# Substitutions in a minibinder against an archaeal DUF5615 family PIN-like protein

The target was a DUF5615 family PIN-like protein from Archaea: MTVKFFLDENIPNSSVKALRDMGYEVEHARTAGFKGSSDDEIAKYAKEQKAILVSRDLDFGNILWYPEGSHHGVLIIRLPYDYTADQITKKLKEFVEKIEVENLVGHITILELGRYRMREI

The starting binder had this sequence: SFEERRLRELRRALPVFERLVAEGQLPQASLDENRAAIAAGSPGEPSRELRIAFLLAWLEMDPDRF

This is the structural model for those sequences.
């Protein structure tokens, strides 16, 4: 398992254990010292770590703001607002189990209910 | 360049902006800003509204995956 994940503050802490149990290296913004950090600081750190940035903030996928080379890869979680932490973690785990995670590298990926969308950076 | 890519993508998204505004899915102001950016040759510092509208339109331009 060569893919690393960096989880933004808006991703449940339970997702850390779920992904680590699958064999991935995972950091979370709160425990990595990025609590309250700007989106730009988060994106820069994830890139430096060669990690897939996982977030609920669509703006991380915005090519009007992030030049080519800003990201190693981005996975945006776009699930209903009323989803619980457990539901979000379950969907993220299911997605990661079903895809070839190496394909997240170099892409903006948006996970929705029943589908995903993927664009090369 | 980054500026050339931003403009190219705004131009490519313009028909989708027009459709989504006509359908009530995007505000007119976002289409006006897209058009202004194209006319100016730069989006400059895009407003939050343009950034959101662009991302939604951009996602409509590619096929879904299941």
């Amino acid at each position: 398992m060569t893919v690393k994940f960096f989880l933004d503050e808006n991703i449940p802490n339970s997702s850390v254990k779920a992904l680590r149990d699958m064999g991935y290296e995972v950091e979370h913004a709160r425990t990595a010292g990025f609590k309250g950090s700007s989106d730009d600081e988060i994106a820069k750190y994830a890139k430096e770590q060669k990690a897939i940035l996982v977030s609920r903030d669509l703006d991380f996928g915005n090519i009007l703001w992030y030049p080519e080379g800003s990201h190693h890869g981005v996975l945006i979680i776009r699930l209903p607002y009323d989803y619980t932490a457990d539901q979000i973690t379950k969907k993220l785990k299911e997605f990661v189990e079903k895809i070839e995670v190496e394909n997240l590298v170099g892409h903006i990926t948006i996970l929705e209910l029943g589908r995903y969308r993927m664009r090369e950076i | 360049s980054f500026e050339e890519r931003r403009l190219r993508e705004l131009r490519r998204a313009l028909p989708v902006f027009e459709r989504l505004v006509a359908e009530g899915q995007l505000p007119q102001a976002s289409l006006d800003e897209n058009r202004a950016a194209i006319a100016a040759g730069s989006p400059g510092e895009p407003s939050r509204e343009l950034r959101i509208a662009f991302l939604l339109a951009w996602l409509e331009m590619d096929p879904d995956r299941f």

All structures and changes in binding were computed, not measured in the laboratory.

(1) D64I, in the binder's C-terminal loop, was predicted to bind far worse. Asp64 had formed salt bridges with target Arg115 and Arg117, which isoleucine cannot make. The variant could not be placed reliably on the target, so the lost charge could not be distinguished from a poor fit of the branched side chain.

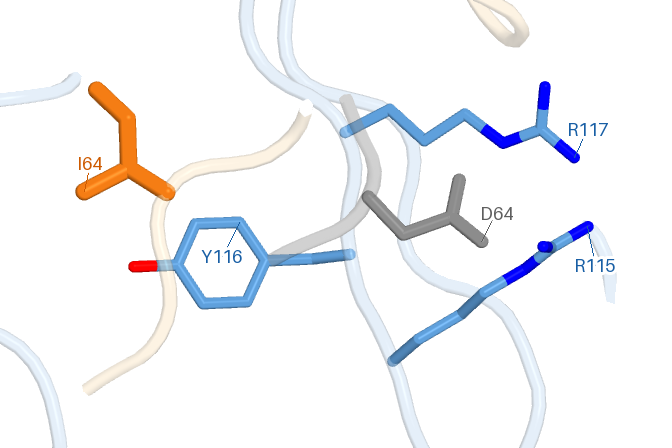
D64I laid onto the parent's pose, with the old side chain in gray, the new one in orange, and target Arg115, Tyr116 and Arg117 in blue. In every panel, a dashed line is a polar contact in that particular model; some don't hold up in repeat predictions, and the text doesn't count them.

(2) Combining R51Y, in helix 3, with D64I reduced predicted binding. Binder Arg51 had paired with target Asp59 and rested against Asn62 and Trp65. No dependable pose emerged, but the penalty was smaller than for D64I alone, suggesting that tyrosine partly offset it.

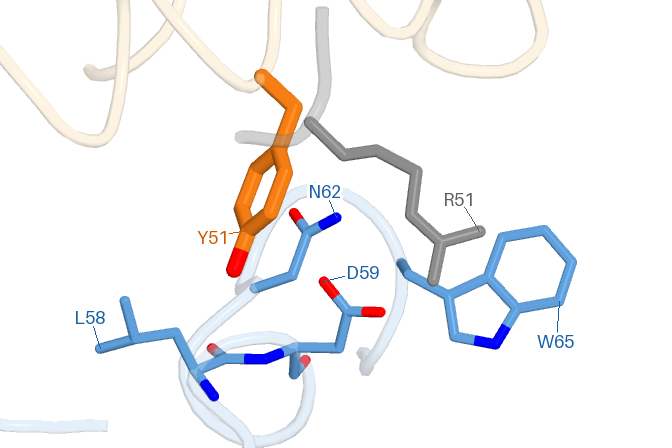
R51Y beside target Leu58, Asp59, Asn62 and Trp65.

(3) With F2Y, in helix 1, the binder was predicted to bind more weakly. Phe2 had lain against Trp65, Tyr66 and Pro67 in a target loop. The added hydroxyl may have suited this surface poorly, although the variant's position was too uncertain to tell.

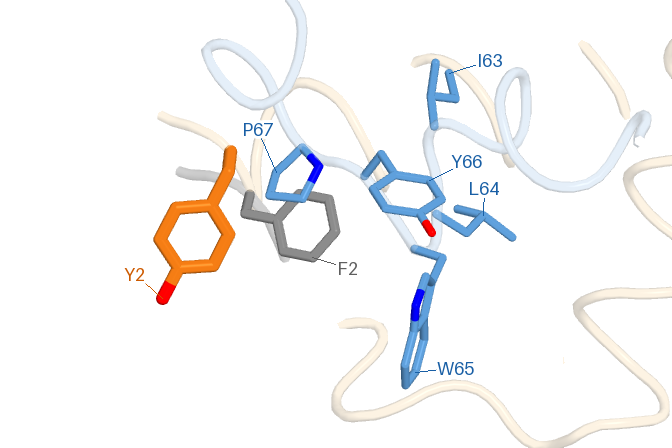
F2Y with the target loop from Ile63 to Pro67.

(4) L55M, in helix 3, was predicted to bind more tightly, and the variant became the parent for the next trial. Leu55 had touched only target Leu58, whereas methionine also reached Gly61 and Asn62. Its longer, unbranched chain probably fitted this patch better, even though binder Arg51 stopped packing against Asn62.

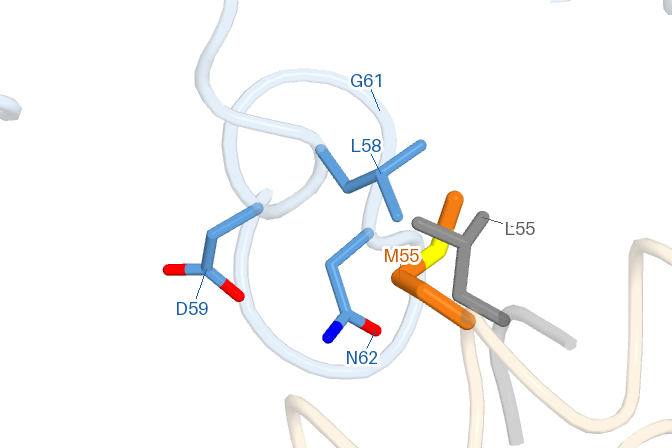
L55M with target Leu58, Asp59, Gly61 and Asn62.

(5) L10F, in helix 1, was predicted to destabilize the complex and was dropped. Both side chains contacted target Leu64. Binder Trp58 gained contact with target Ile108, and binder Arg65 a hydrogen bond to the backbone of target Met118, so the contacts did not explain the decline.

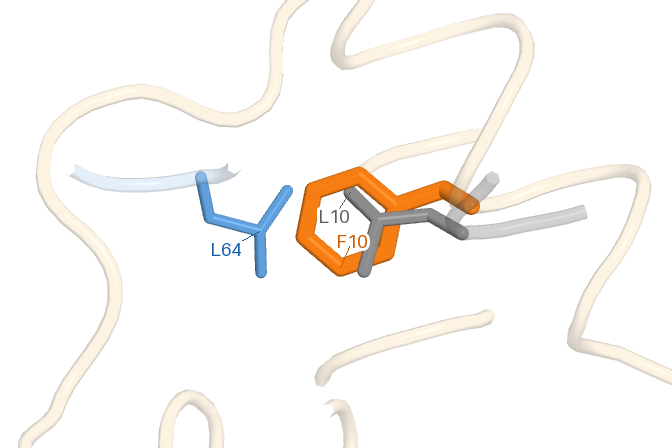
L10F next to target Leu64.

(6) D62T, in the C-terminal loop, improved predicted binding and was kept. Asp62 had no consistent target contact in this parent, while threonine lay against target Arg117. Its methyl group may have offered a better surface for the nonpolar part of the arginine.

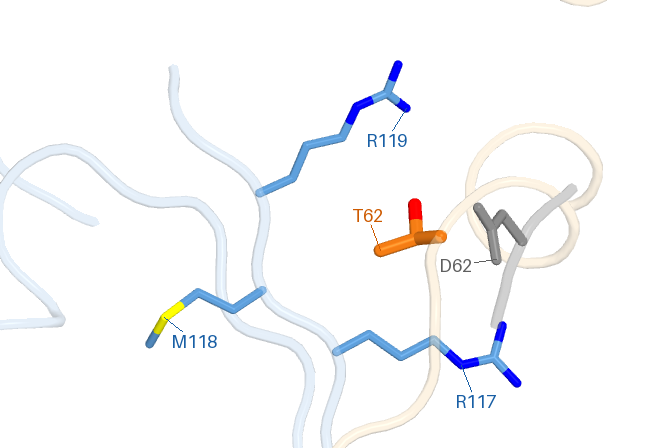
D62T with target Arg117, Met118 and Arg119.

(7) R51Y on its own was predicted to bind worse, leaving the parent in place. Tyrosine kept the backbone hydrogen bond to target Asn62 and touched Asn62, Leu64 and Trp65. However, the salt bridge to target Asp59 disappeared, as did the contact of binder Glu45 with Trp65. In this parent, those losses apparently outweighed the added packing.

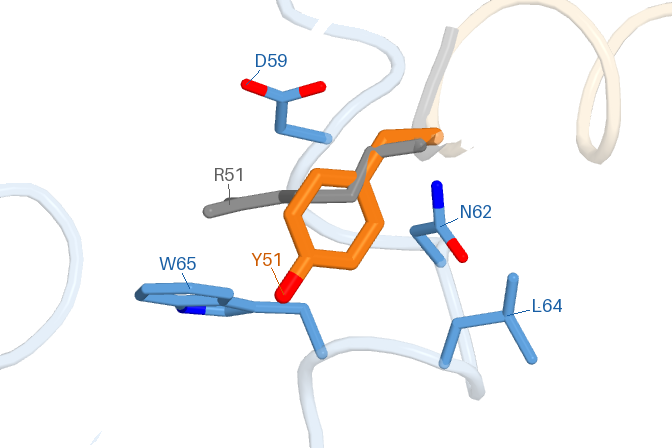
R51Y with target Asp59, Asn62, Leu64 and Trp65.

(8) W58Q, in helix 3, was predicted to stabilize the complex and was carried forward. Tryptophan had covered target Ile108, Ile110 and Arg119. Glutamine instead hydrogen-bonded to the backbone of target Gly61 and Ile63 and leaned on Ile63, suggesting that polar pairing was worth more here than bulk. Binder Pro46 gained contact with target Leu64, and binder Thr62 with Met118 and Arg119, while binder Arg5 left Ile63.

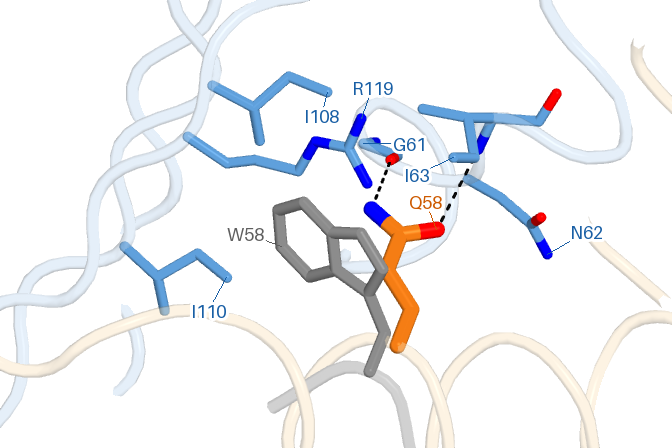
W58Q among target Gly61, Asn62, Ile63, Ile108, Ile110 and Arg119.

(9) R51Y and I52D, both in helix 3, together improved predicted binding and entered the parent. Tyr51 lay against target Leu64 and Trp65 and again gave up the salt bridge to target Asp59, but this time binder Arg48 took it over, possibly compensating. Ile52 had made no regular contact, and Asp52 sat near the like charge of Asp59, so any benefit from it was probably indirect. The parent had also changed since trial 7, and neither substitution could be credited alone.

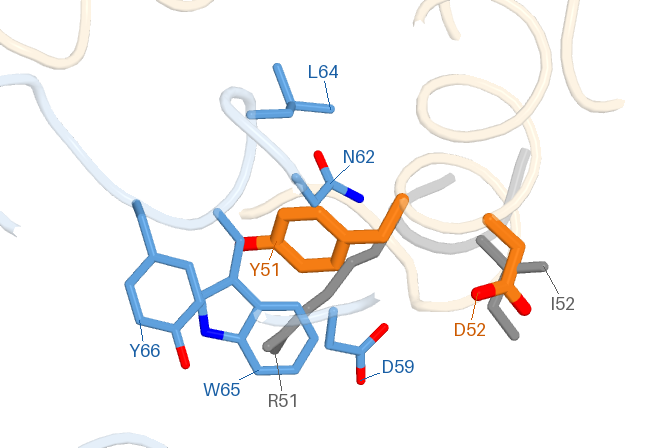
R51Y and I52D with target Asp59, Asn62, Leu64, Trp65 and Tyr66.

(10) F66L, at the binder's C-terminus, left predicted binding essentially unchanged and was not adopted. The backbone hydrogen bond to target Lys98 persisted. Packing against target Arg115 was lost, along with the salt bridge from binder Asp64 to target Arg117, suggesting that neither contributed much here.

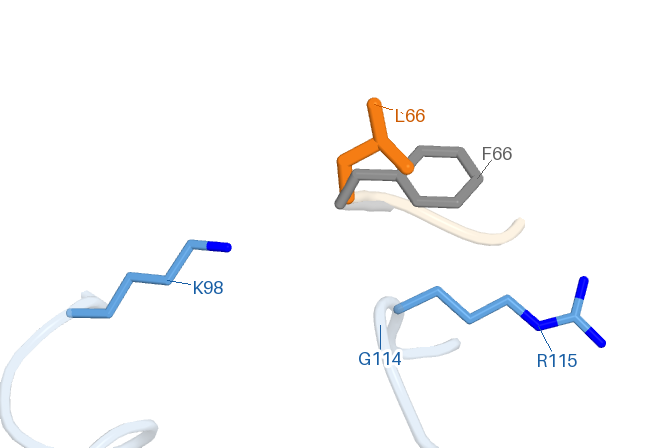
F66L with target Lys98, Gly114 and Arg115.

(11) The F2M variant was predicted to bind more weakly and was set aside. Methionine kept the contact with target Pro67 but not those with Trp65 and Tyr66. A new salt bridge between binder Arg5 and target Glu68 apparently did not make up the difference.

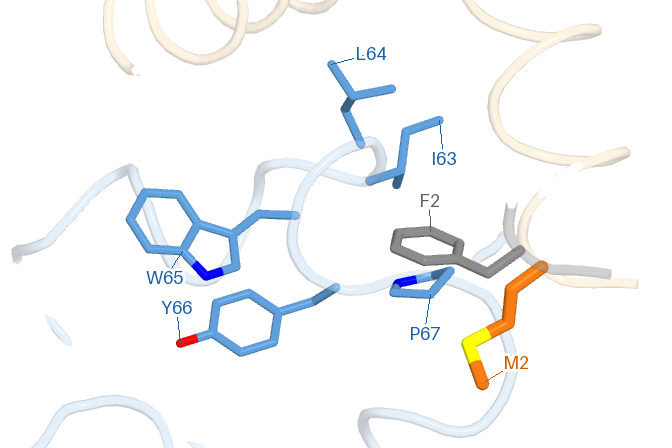
F2M beside target Ile63 through Pro67.

(12) R6Q in helix 1 and F54K in helix 3 together greatly reduced predicted binding. Arg6 had hydrogen-bonded to the backbone of target Leu64, and Phe54 had covered target Ile63 and Leu64. A charge on that hydrophobic patch was a plausible cause, but the pose was unreliable and the substitutions were not tested separately.

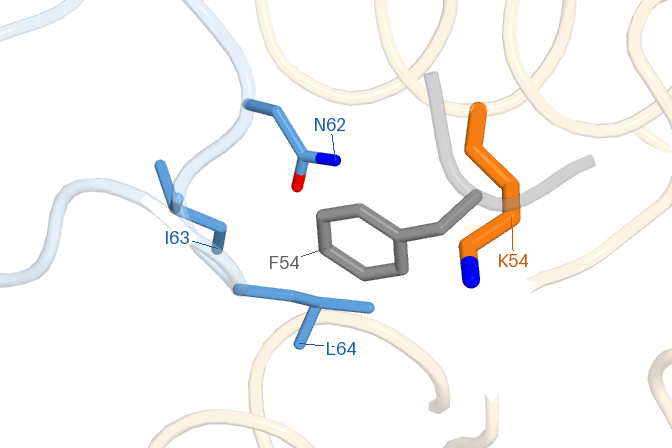
F54K with target Asn62, Ile63 and Leu64.

(13) M55V was predicted to bind far worse. Valine still touched target Leu58 and Asn62 but missed Gly61. Binder Pro46 and Leu50 lost contact with target Leu64, and binder Gln58 no longer packed against Ile63, although binder Glu9 gained a salt bridge to target Arg119. As in trial 4, the reach of methionine seemed to matter.

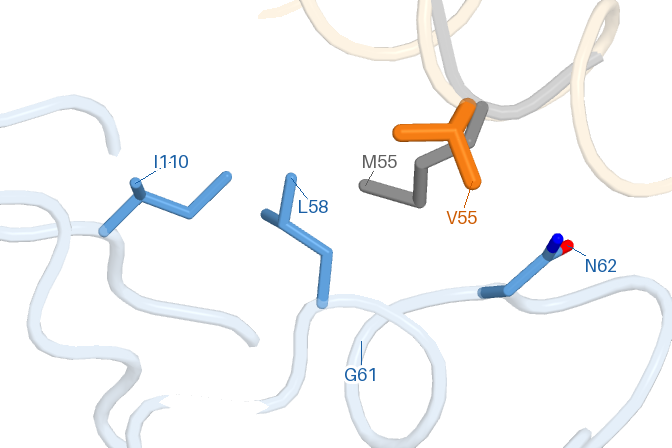
M55V with target Leu58, Gly61, Asn62 and Ile110.

(14) F2E and E3A in helix 1, with L59K in helix 3, were predicted to destabilize the complex severely. Phe2 had contacted the target loop, Glu3 had no regular partner, and Leu59 had rested on target Ile110 and Arg117. Lysine would plausibly suit neither that hydrophobic neighbor nor that positive one, but no reliable pose was obtained and the cause remained unresolved.

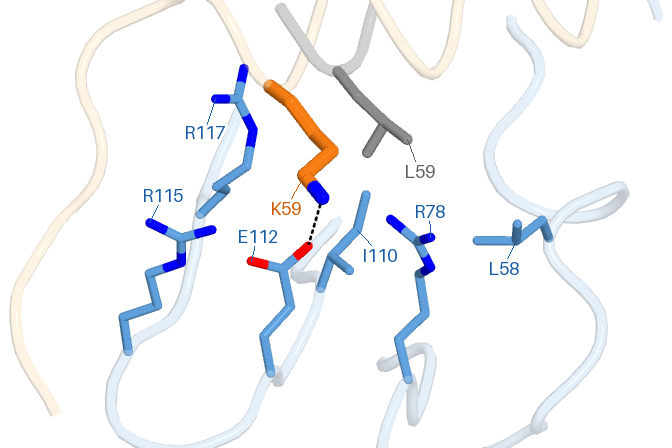
L59K among target Leu58, Arg78, Ile110, Glu112, Arg115 and Arg117.

(15) Predicted binding fell sharply when F2Y was paired with the loop substitution R65L. Tyr2 touched target Pro67 but not Trp65 or Tyr66. Leu65 preserved the main-chain hydrogen bond with target Tyr116 but lost Met118, and binder Leu50 lost target Leu64. Reduced packing at both ends of the binder may have contributed.

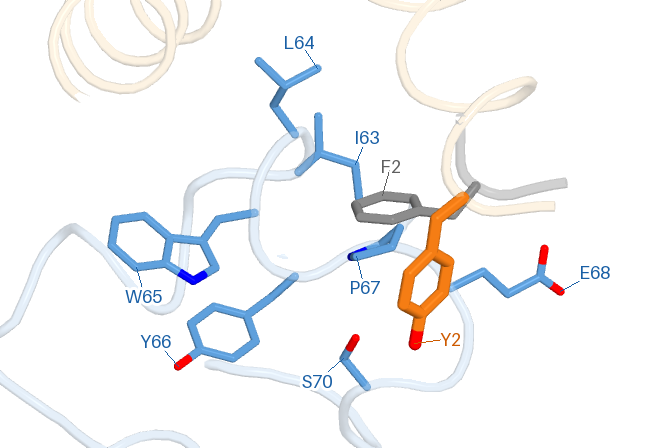
F2Y with target Ile63 through Glu68 and Ser70.

(16) L50V, in helix 3, was predicted to bind much more weakly, so the parent from trial 9 remained. Leucine had packed against target Leu64, which the shorter valine only grazed. Valine is also less favorable in helices, which may have mattered more than the contact itself.

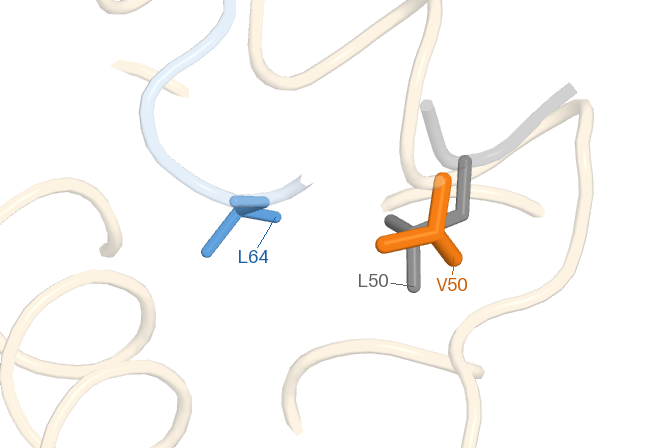
L50V beside target Leu64.

(17) F2E, R48K and D64P, in helix 1, helix 3 and the C-terminal loop respectively, were together predicted to bind better and were kept. Glu2 only brushed target Leu64 and Pro67, and Lys48 scarcely reached target Asp59. Pro64 packed against target Arg115 and Arg117 without the former salt bridges. Binder Arg5 gained hydrogen bonds to the backbone of target Ile63 and Leu64, and binder Thr62 a backbone hydrogen bond to Arg117. These may have outweighed the losses, which included the hydrogen bond from binder Arg6 and the packing of binder Leu50 on Leu64 and Leu59 on Arg117. No single substitution could be credited.

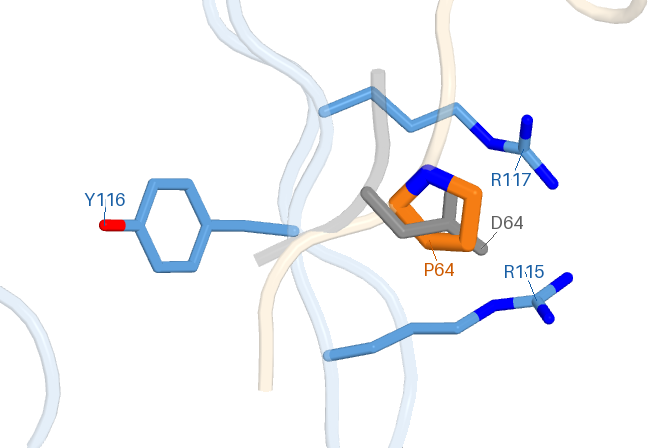
D64P with target Arg115, Tyr116 and Arg117.

The best design carried F2E, R48K, R51Y, I52D, L55M, W58Q, D62T and D64P. It had a confidently modelled interface and was predicted to bind far better than the starting binder: SEEERRLRELRRALPVFERLVAEGQLPQASLDENRAAIAAGSPGEPSKELYDAFMLAQLEMTPPRF

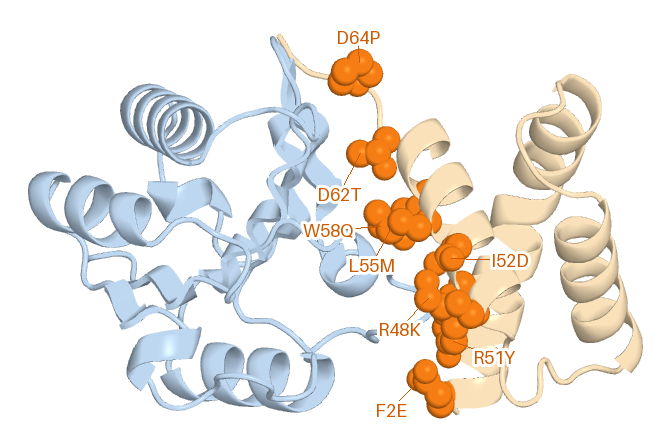
The final complex, with the target in pale blue, the binder in pale orange, and side chains that differ from the start as orange spheres.

Overall, the predictions favored a binder that engaged two target regions. Along target Leu58 to Trp65, they favored a long, flexible hydrophobic side chain at binder position 55 and a glutamine at binder position 58 that hydrogen-bonded to the target backbone. Binder Leu10, Tyr51 and Phe54 surrounded target Leu64, and binder Arg5 added backbone hydrogen bonds. At the target strands bearing Ile110 and Arg115 to Arg119, the favored design used uncharged Leu59, Thr62 and Pro64 for packing, with main-chain pairing through binder Arg65.

The predictions disfavored valine at binder positions 50 and 55, phenylalanine at 10, isoleucine at 64, and tyrosine or methionine at 2. Lysine at 54 or 59 was suspect, though tested only in combinations. Salt bridges and the Phe2 ring appeared replaceable when other contacts formed, and the effect of Tyr51 depended on the surrounding sequence.